Swap by swap: a minibinder for a DUF1289 protein

The target is a DUF1289 domain-containing protein from Gammaproteobacteria, possibly just one domain of it: MSRLLSTPCIGICSSGMGDDVCRGCKRFAYEVIDWNAYTEQERQLIKERLDNFLIKIITLKLQLVDLKRLMFMLNEEHIAFVQAQSPYLWIYDLLKVRSRQEIDPQTWGFRVHQDHQHLSIQSLHESIEEEFFELSKAHYERYIAPGAVN

The starting binder is a 76-residue minibinder: MEIEVMFLKNRNGRRRGAYRIDGEPLLVGEFELPPELEEEGREFYRRFLEENEGRLSAFLLRRFRREFRRFVRERQ

The two are predicted to dock like this:
Amino acid sequence: MSRLLSTPCIGICSSGMGDDVCRGCKRFAYEVIDWNAYTEQERQLIKERLDNFLIKIITLKLQLVDLKRLMFMLNEEHIAFVQAQSPYLWIYDLLKVRSRQEIDPQTWGFRVHQDHQHLSIQSLHESIEEEFFELSKAHYERYIAPGAVN
Amino acid sequence: MEIEVMFLKNRNGRRRGAYRIDGEPLLVGEFELPPELEEEGREFYRRFLEENEGRLSAFLLRRFRREFRRFVRERQ
Repeated sequence: MSRLLSTPCIGICSSGMGDDVCRGCKRFAYEVIDWNAYTEQERQLIKERLDNFLIKIITLKLQLVDLKRLMFMLNEEHIAFVQAQSPYLWIYDLLKVRSRQEIDPQTWGFRVHQDHQHLSIQSLHESIEEEFFELSKAHYERYIAPGAVN
Repeated sequence: MEIEVMFLKNRNGRRRGAYRIDGEPLLVGEFELPPELEEEGREFYRRFLEENEGRLSAFLLRRFRREFRRFVRERQ
């Protein structure tokens, strides 16, 4: 279980501002409010949903090419990662931590898809964040939000 | 659409309902289920979700709870 997902949102969390989804952590607002009352099993289900969303978005923008190279660079640059997680989540964390720096994808063992190669690392991360928020919001609206019949 | 239902314990020992839609989990509120009715309650929950296309909005949750309480009463 990732350290990123074991605590309440750090950063820009809008759950107390009337939004249905937190912009920082992408959890549903009621999940943020209830987080400390959940069991670990319940927290793990929420984390699984968020990880699945994020992997789906990331794989549309880039591809892991060399796992050993990615692990080597993460270790050399002292970036912590959980080996049990998908390497795509390691790449997401890399982009987040190093968003204001230039990263050569080939050096780190991944390739950005052609449609996104023109983006800076910061812009790529911002794109992922926006799509993650929009996917979480769409999911909330489809299954949880008050329906049209209300 | 493939729906899998789960009953989770919360800290008070009461059941919290969760379900997956095509593998993606959703967590919903608490409700009371006698242990002897767990399999029948699971089937009731699954059918309710299927009939409502996997939605469990505030309106549907209120209806679910009302119907679920009746289901439990009728079997006690």

The site is mostly helical. It takes in the target's stretch from Ala37 to Lys56, its nearby Phe28, and a segment from His139 to Asn150. The binder meets it with its second and third strands and the loops around Leu8 and Arg55. All structures and changes in binding described here are computed, not measured. Each variant is compared with the parent sequence, meaning the best design up to that point.

Label the L8E+K9E+I21M variant as a predicted gain, loss, or neutral with respect to binding.

Result: A large predicted loss, with no reliable bound arrangement. In the parent sequence, the binder's loop residue Leu8 rests against the target's Gln41 and Leu45, Lys9 grazes Thr39 and Glu42, and Ile21 in the second strand lies against Tyr143. New acids near the target's Glu42 may be unwelcome, but no single swap can be blamed.

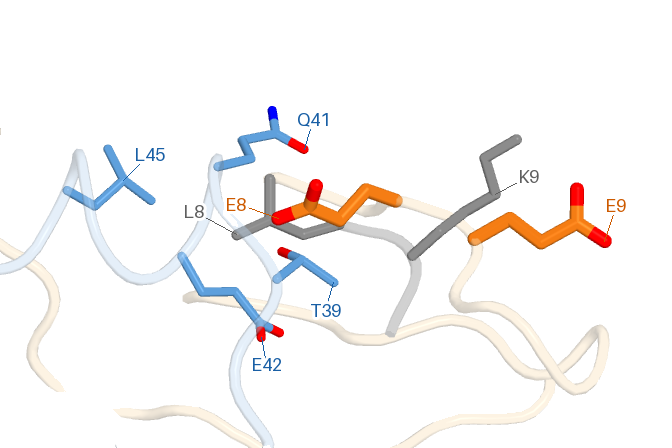
L8E and K9E laid onto the earlier design's pose near target Thr39, Gln41, Glu42 and Leu45, with old side chains gray, new ones orange and target residues blue. Dashes in these pictures mark polar contacts in a single prediction; the text goes by what most predictions agree on, which may be fewer bonds.

Assess whether the F59R variant is likely to gain or lose affinity for the target.

Result: Likely to gain affinity. Phe59, in the binder's second helix, has no lasting target contact, and arginine only brushes the target's Asn150. Elsewhere, binder Glu24 gains a salt bridge to target Lys56. The local contacts do little to explain the gain. F59R is carried forward.

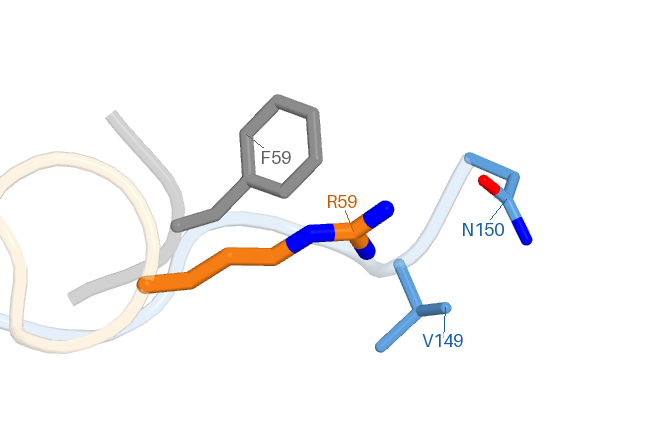
F59R with target Val149 and Asn150.

What consequence is L27Y predicted to have for binding?

Result: Predicted binding becomes much weaker, and no dependable complex emerges. Leu27, in the binder's third strand, nestles among the target's Tyr38, Glu42 and Ile46. Tyrosine's longer, rigid, hydroxyl-tipped side chain probably does not fit this space.

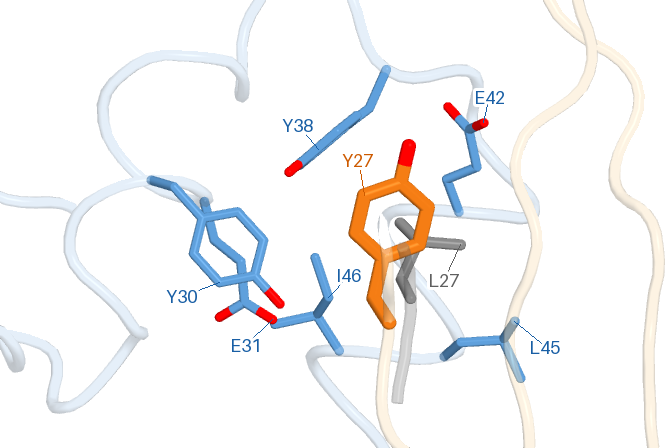
L27Y with target Tyr30, Tyr38, Glu42, Leu45 and Ile46.

Would the G23V variant be expected to outcompete the parent sequence for the target?

Result: No, it is predicted to lose badly, with no convincing placement on the target. Gly23 only skims the target's Glu48, but it sits in the loop leading into the binder's third strand. Glycine allows backbone angles that valine resists, so the swap may distort that turn.

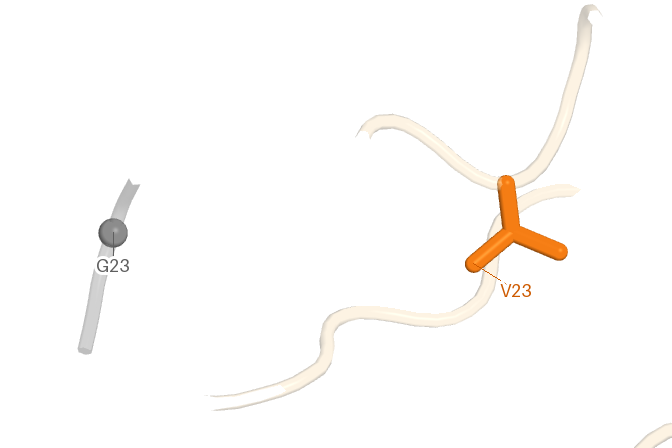
G23V laid onto the earlier design's pose, with no target residue near enough to draw.

Is L8I+I21L+E53F predicted to reduce binding?

Result: Yes, predicted binding drops sharply, and the complex cannot be modelled with confidence. In the parent sequence, binder Leu8 meets target Gln41, Ile21 meets Tyr143, and the loop residue Glu53 lies at Tyr143's fringe. Exchanging leucine and isoleucine moves a branch point, which can matter in a close fit, but the swaps' effects cannot be separated.

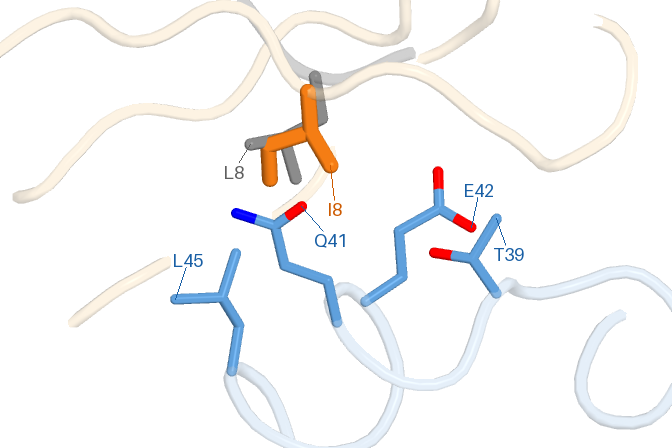
L8I with target Thr39, Gln41, Glu42 and Leu45.

Does E24Y make this a better binder in the predictions?

Result: Yes, it is predicted to. Glu24, in the binder's third strand, lies against the target's Asn52, Phe53 and His139, with a hydrogen bond to Asn52 and a salt bridge to Lys56. Tyrosine gives up those polar links but keeps the packing, and a broad ring plausibly suits this partly aromatic patch. The backbones of binder Gly23 and Pro25 gain hydrogen bonds to target Asn52 and Arg49 respectively, though binder Leu26 leaves Ile144. E24Y joins the parent sequence.

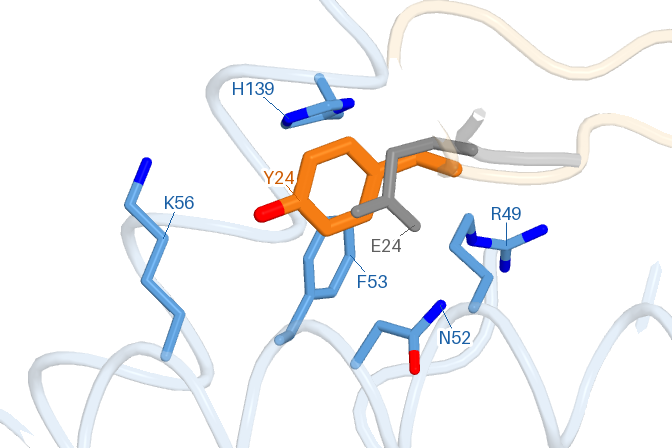
E24Y with target Arg49, Asn52, Phe53, Lys56 and His139.

Label the N10R variant as a predicted gain, loss, or neutral.

Result: Neutral in the prediction. The binder's loop residue Asn10 hardly reaches the target's Thr39 and Glu42. Arginine lies against both, forms a salt bridge with Glu42 and hydrogen-bonds to the Ala37 backbone. However, binder Arg11 loses its packing against target Ala37 and its bond to the Tyr38 backbone, so the changes may cancel. The swap is not kept here.

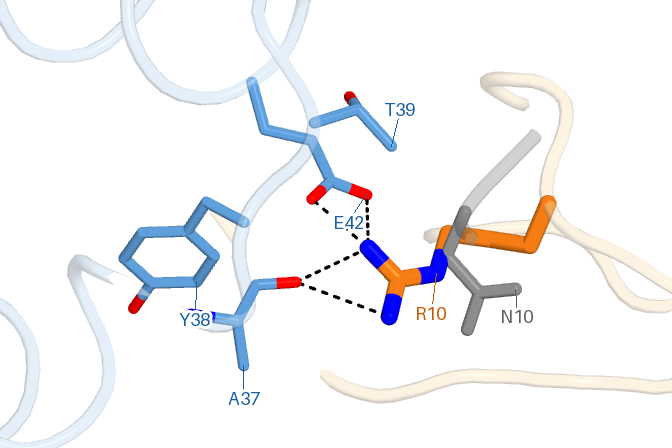
N10R with target Ala37, Tyr38, Thr39 and Glu42.

Assess whether the L56F variant is likely to gain or lose affinity.

Result: Likely neither; affinity probably holds. The binder's loop residue Leu56 engages the target's Tyr143 through a hydrogen bond between their backbones, and phenylalanine preserves it. A bond that uses no side-chain atoms may explain why another hydrophobic residue serves equally well. The parent sequence keeps leucine.

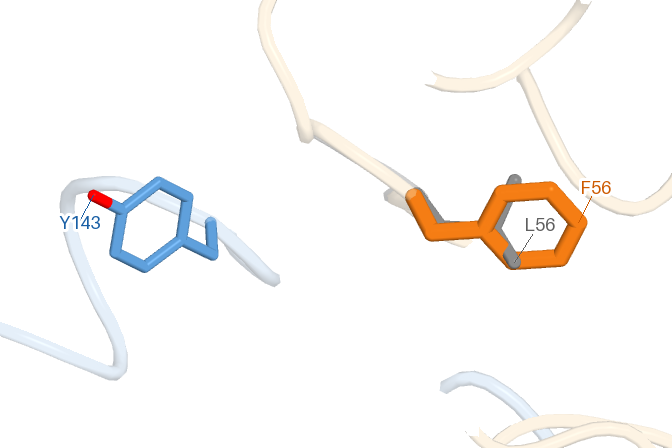
L56F with target Tyr143.

What consequence is A18G+Y24F+G54L predicted to have for binding?

Result: Predicted binding becomes far weaker. In the binder's second strand, Gly18 loses alanine's faint contact with target Leu45. Phe24 keeps tyrosine's packing partners and adds target Arg49, while Leu54 in the loop settles against Tyr143. These contacts do not explain the drop. Adding glycine to a strand or removing it from a loop could unsettle the fold, so the missing hydroxyl cannot be singled out.

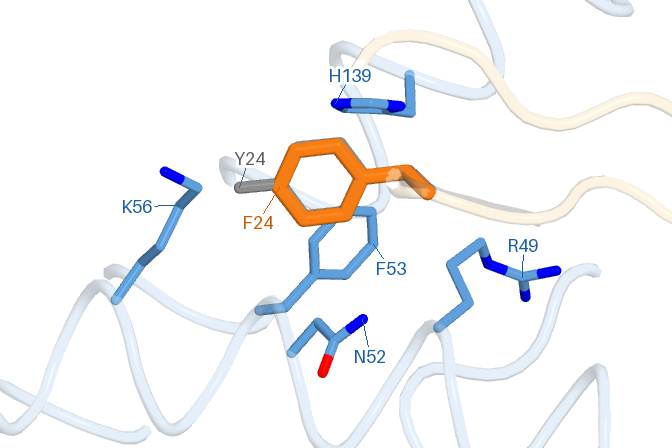
Y24F with target Arg49, Asn52, Phe53, Lys56 and His139.

Would the R55W variant be expected to outcompete the parent sequence?

Result: No, it is predicted to lose by a wide margin. The binder's loop residue Arg55 hydrogen-bonds to the backbone of the target's Glu141, Arg142 and Ala145. Tryptophan leans on Tyr143 and Pro146 but keeps only the Ala145 bond. Exposed backbone oxygens at a helix end probably favor arginine's positive charge and multiple donors over a bulky ring.

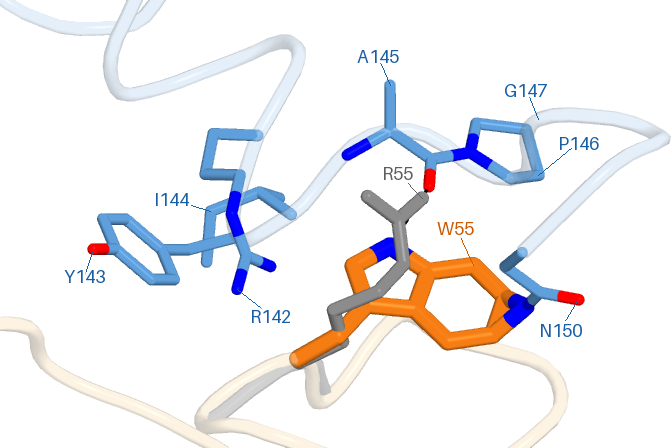
R55W with the target segment from Arg142 to Gly147, and Asn150.

Is L8F+R11K+A58P predicted to reduce binding?

Result: Yes, it lowers predicted binding. Binder Phe8 touches target Glu42 and Leu45 in place of Gln41. Lys11, in the same loop, loses arginine's hydrogen bonds to the target's Ala37 and Tyr38 backbone. Pro58 meets target Pro146, where alanine only grazed Ile144, but may strain the binder's second helix. Any of these could contribute.

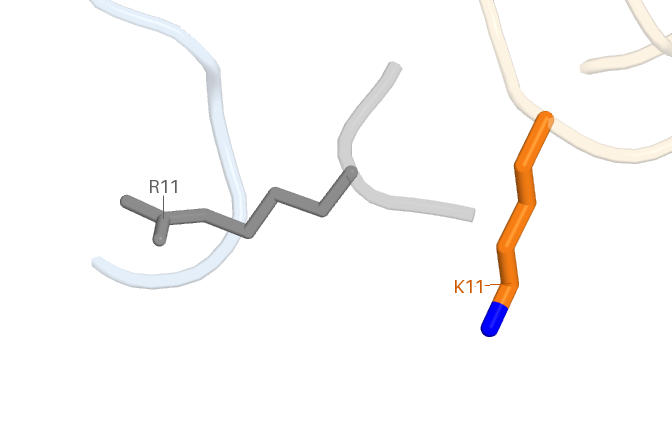
R11K with the old binder laid onto the new pose and no target residue near enough to draw.

Does L8G make this a better binder in the predictions?

Result: No, a worse one is predicted. Glycine removes the binder side chain that rests on the target's Gln41, and nearby binder Arg11 loses contacts with target Ala37 and Tyr38. Leucine probably supplies packing and helps steady the loop.

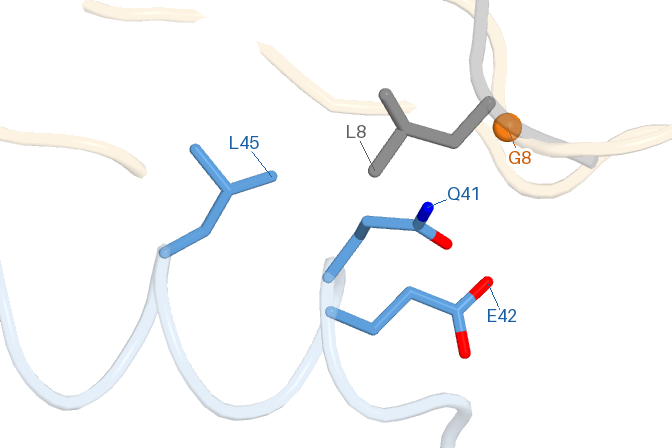
L8G with target Gln41, Glu42 and Leu45.

Label the L56K variant as a predicted gain, loss, or neutral.

Result: A large predicted loss. The backbone bond from binder position 56 to target Tyr143 disappears and the binder shifts, bringing its Met1 against Tyr143. Since phenylalanine is tolerated here, a hydrophobic side chain may be needed to hold the loop where its backbone can bond.

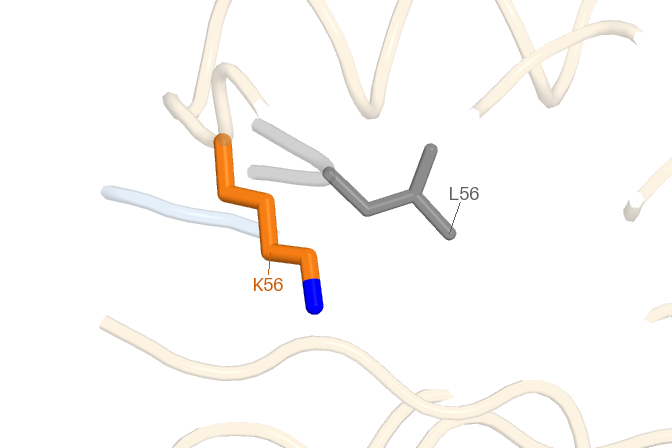
L56K with the old binder laid onto the new pose and no target residue near enough to draw.

Assess whether the K9E+N10R+F68L variant is likely to gain or lose affinity.

Result: Likely to gain affinity. Where binder Lys9 only skims target Thr39, Glu9 hydrogen-bonds through its backbone to Gln41. Arg10 makes no lasting target contact this time, nor does either residue at position 68 in the second helix. Binder Arg16 and Leu26 gain contact with target Thr39 and His139 respectively, while Arg11 loses some contacts. The loop may be seated better, but no swap can take sole credit. All three are carried forward.

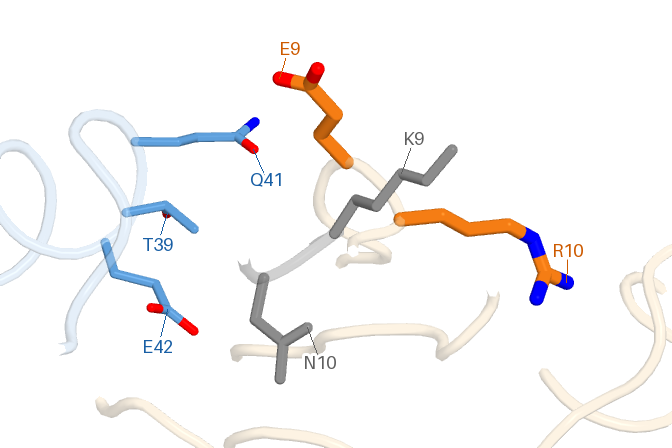
K9E and N10R with target Thr39, Gln41 and Glu42.

What consequence is E53D predicted to have for binding?

Result: Essentially none; predicted binding is unchanged. Either acid in this binder loop makes only glancing contact with the target's Tyr143, so a shorter side chain with the same charge probably matters little. Glu53 stays.

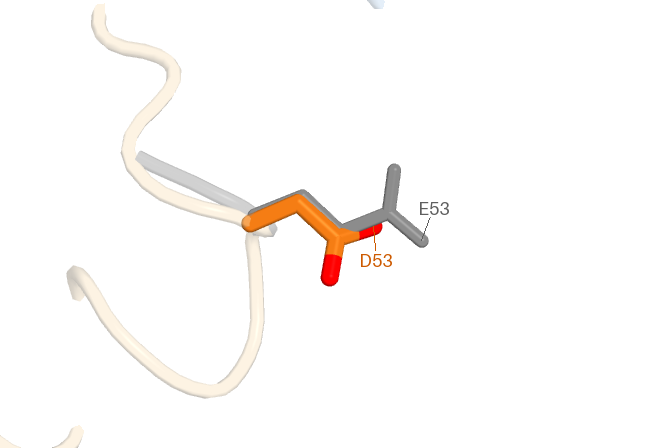
E53D, with no target residue near enough to draw.

Would the Y24P variant be expected to outcompete the parent sequence?

Result: No, it is predicted to fall far behind, with no trustworthy bound structure. Binder Tyr24 now covers the target's Arg49, Asn52, Phe53 and His139. Proline lacks that reach, and with no backbone NH it may also disrupt the third strand.

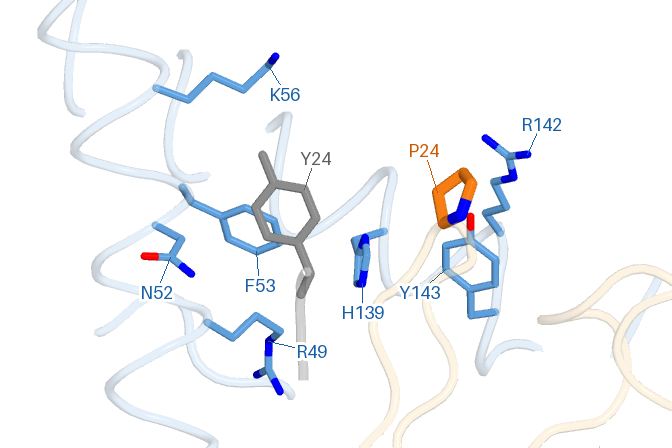
Y24P laid onto the earlier design's pose near target Arg49, Asn52, Phe53 and His139.

Is R16K predicted to reduce binding?

Result: No, predicted binding holds. In the binder's second strand, lysine keeps arginine's salt bridge to the target's Glu42, though it no longer touches Thr39. The positive charge seems to be what counts. The parent sequence retains Arg16.

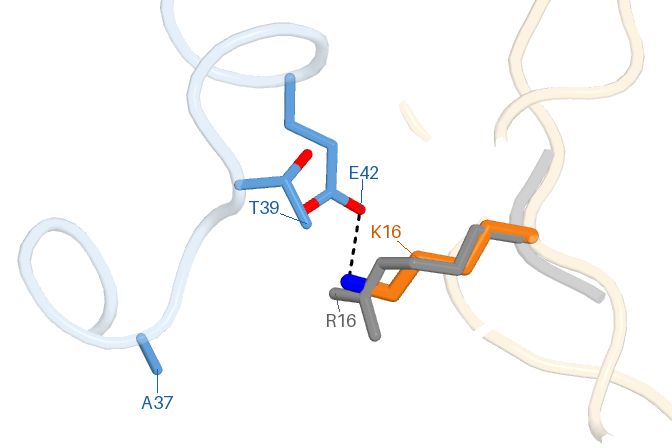
R16K with target Ala37, Thr39 and Glu42.

Does L8I+R16K+L26F make this a better binder in the predictions?

Result: No, it is predicted to be worse. Binder Ile8 adds contact with target Glu42, and Lys16 keeps its salt bridge. Phe26, in the third strand, adds target Arg49 and Ile144 to leucine's partners Phe28, His139 and Tyr143. Yet binder Met6 leaves target Leu45, and Glu9 and Arg11 lose their hydrogen bonds to Gln41 and Ala37. R16K alone is neutral, so suspicion falls on the other swaps or the combination. None is kept.

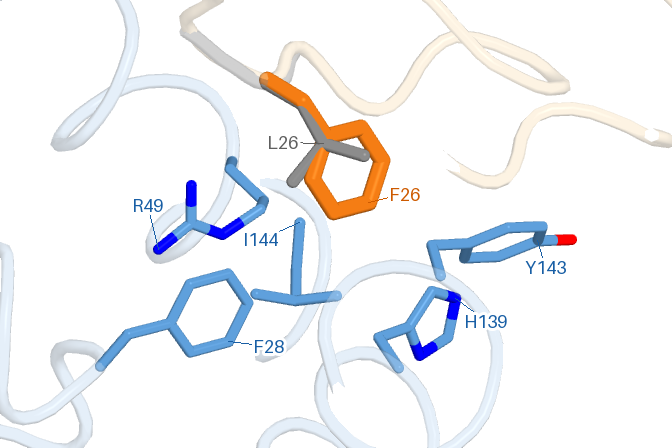
L26F with target Phe28, Arg49, His139, Tyr143 and Ile144.

The best design overall carries K9E+N10R+E24Y+F59R+F68L. It has a confidently modelled interface and is predicted to bind far better than the starting binder: MEIEVMFLERRNGRRRGAYRIDGYPLLVGEFELPPELEEEGREFYRRFLEENEGRLSARLLRRFRRELRRFVRERQ

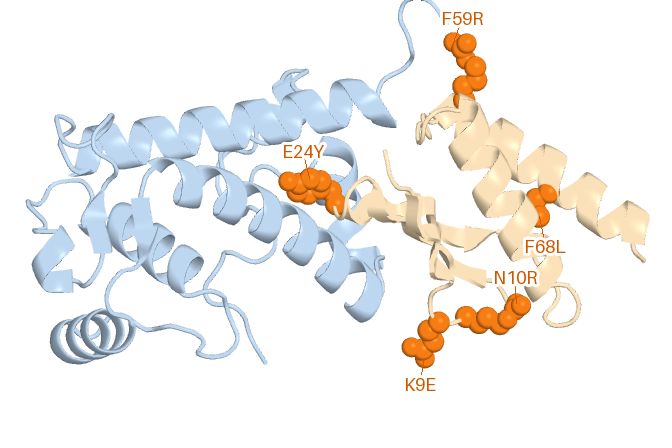
The whole final complex, with the target pale blue, the binder pale orange and side chains that differ from the start as orange spheres.

The predictions favor a binder whose third strand forms the core of the interface. That means tyrosine at 24 over the target's Arg49, Asn52, Phe53 and His139, Pro25 against Leu45, Glu48 and Arg49, Leu26 beside Phe28 and Tyr143, and Leu27 among Tyr38, Glu42, Leu45 and Ile46. On one flank, they favor arginine at binder position 55 and leucine or phenylalanine at 56, both bonding to the target backbone around Arg142 and Tyr143, with arginine at 59 nearby. On the other, they favor leucine at binder position 8 against the target's Gln41 and Leu45, and arginine or lysine at 16 facing Glu42.

The predictions argue against tyrosine at binder position 27, proline at 24, valine in place of Gly23, tryptophan at 55, lysine at 56 and glycine at 8. Added contacts help little when neighboring ones are lost, so the favored designs preserve the shape of the strands and loops that present these residues.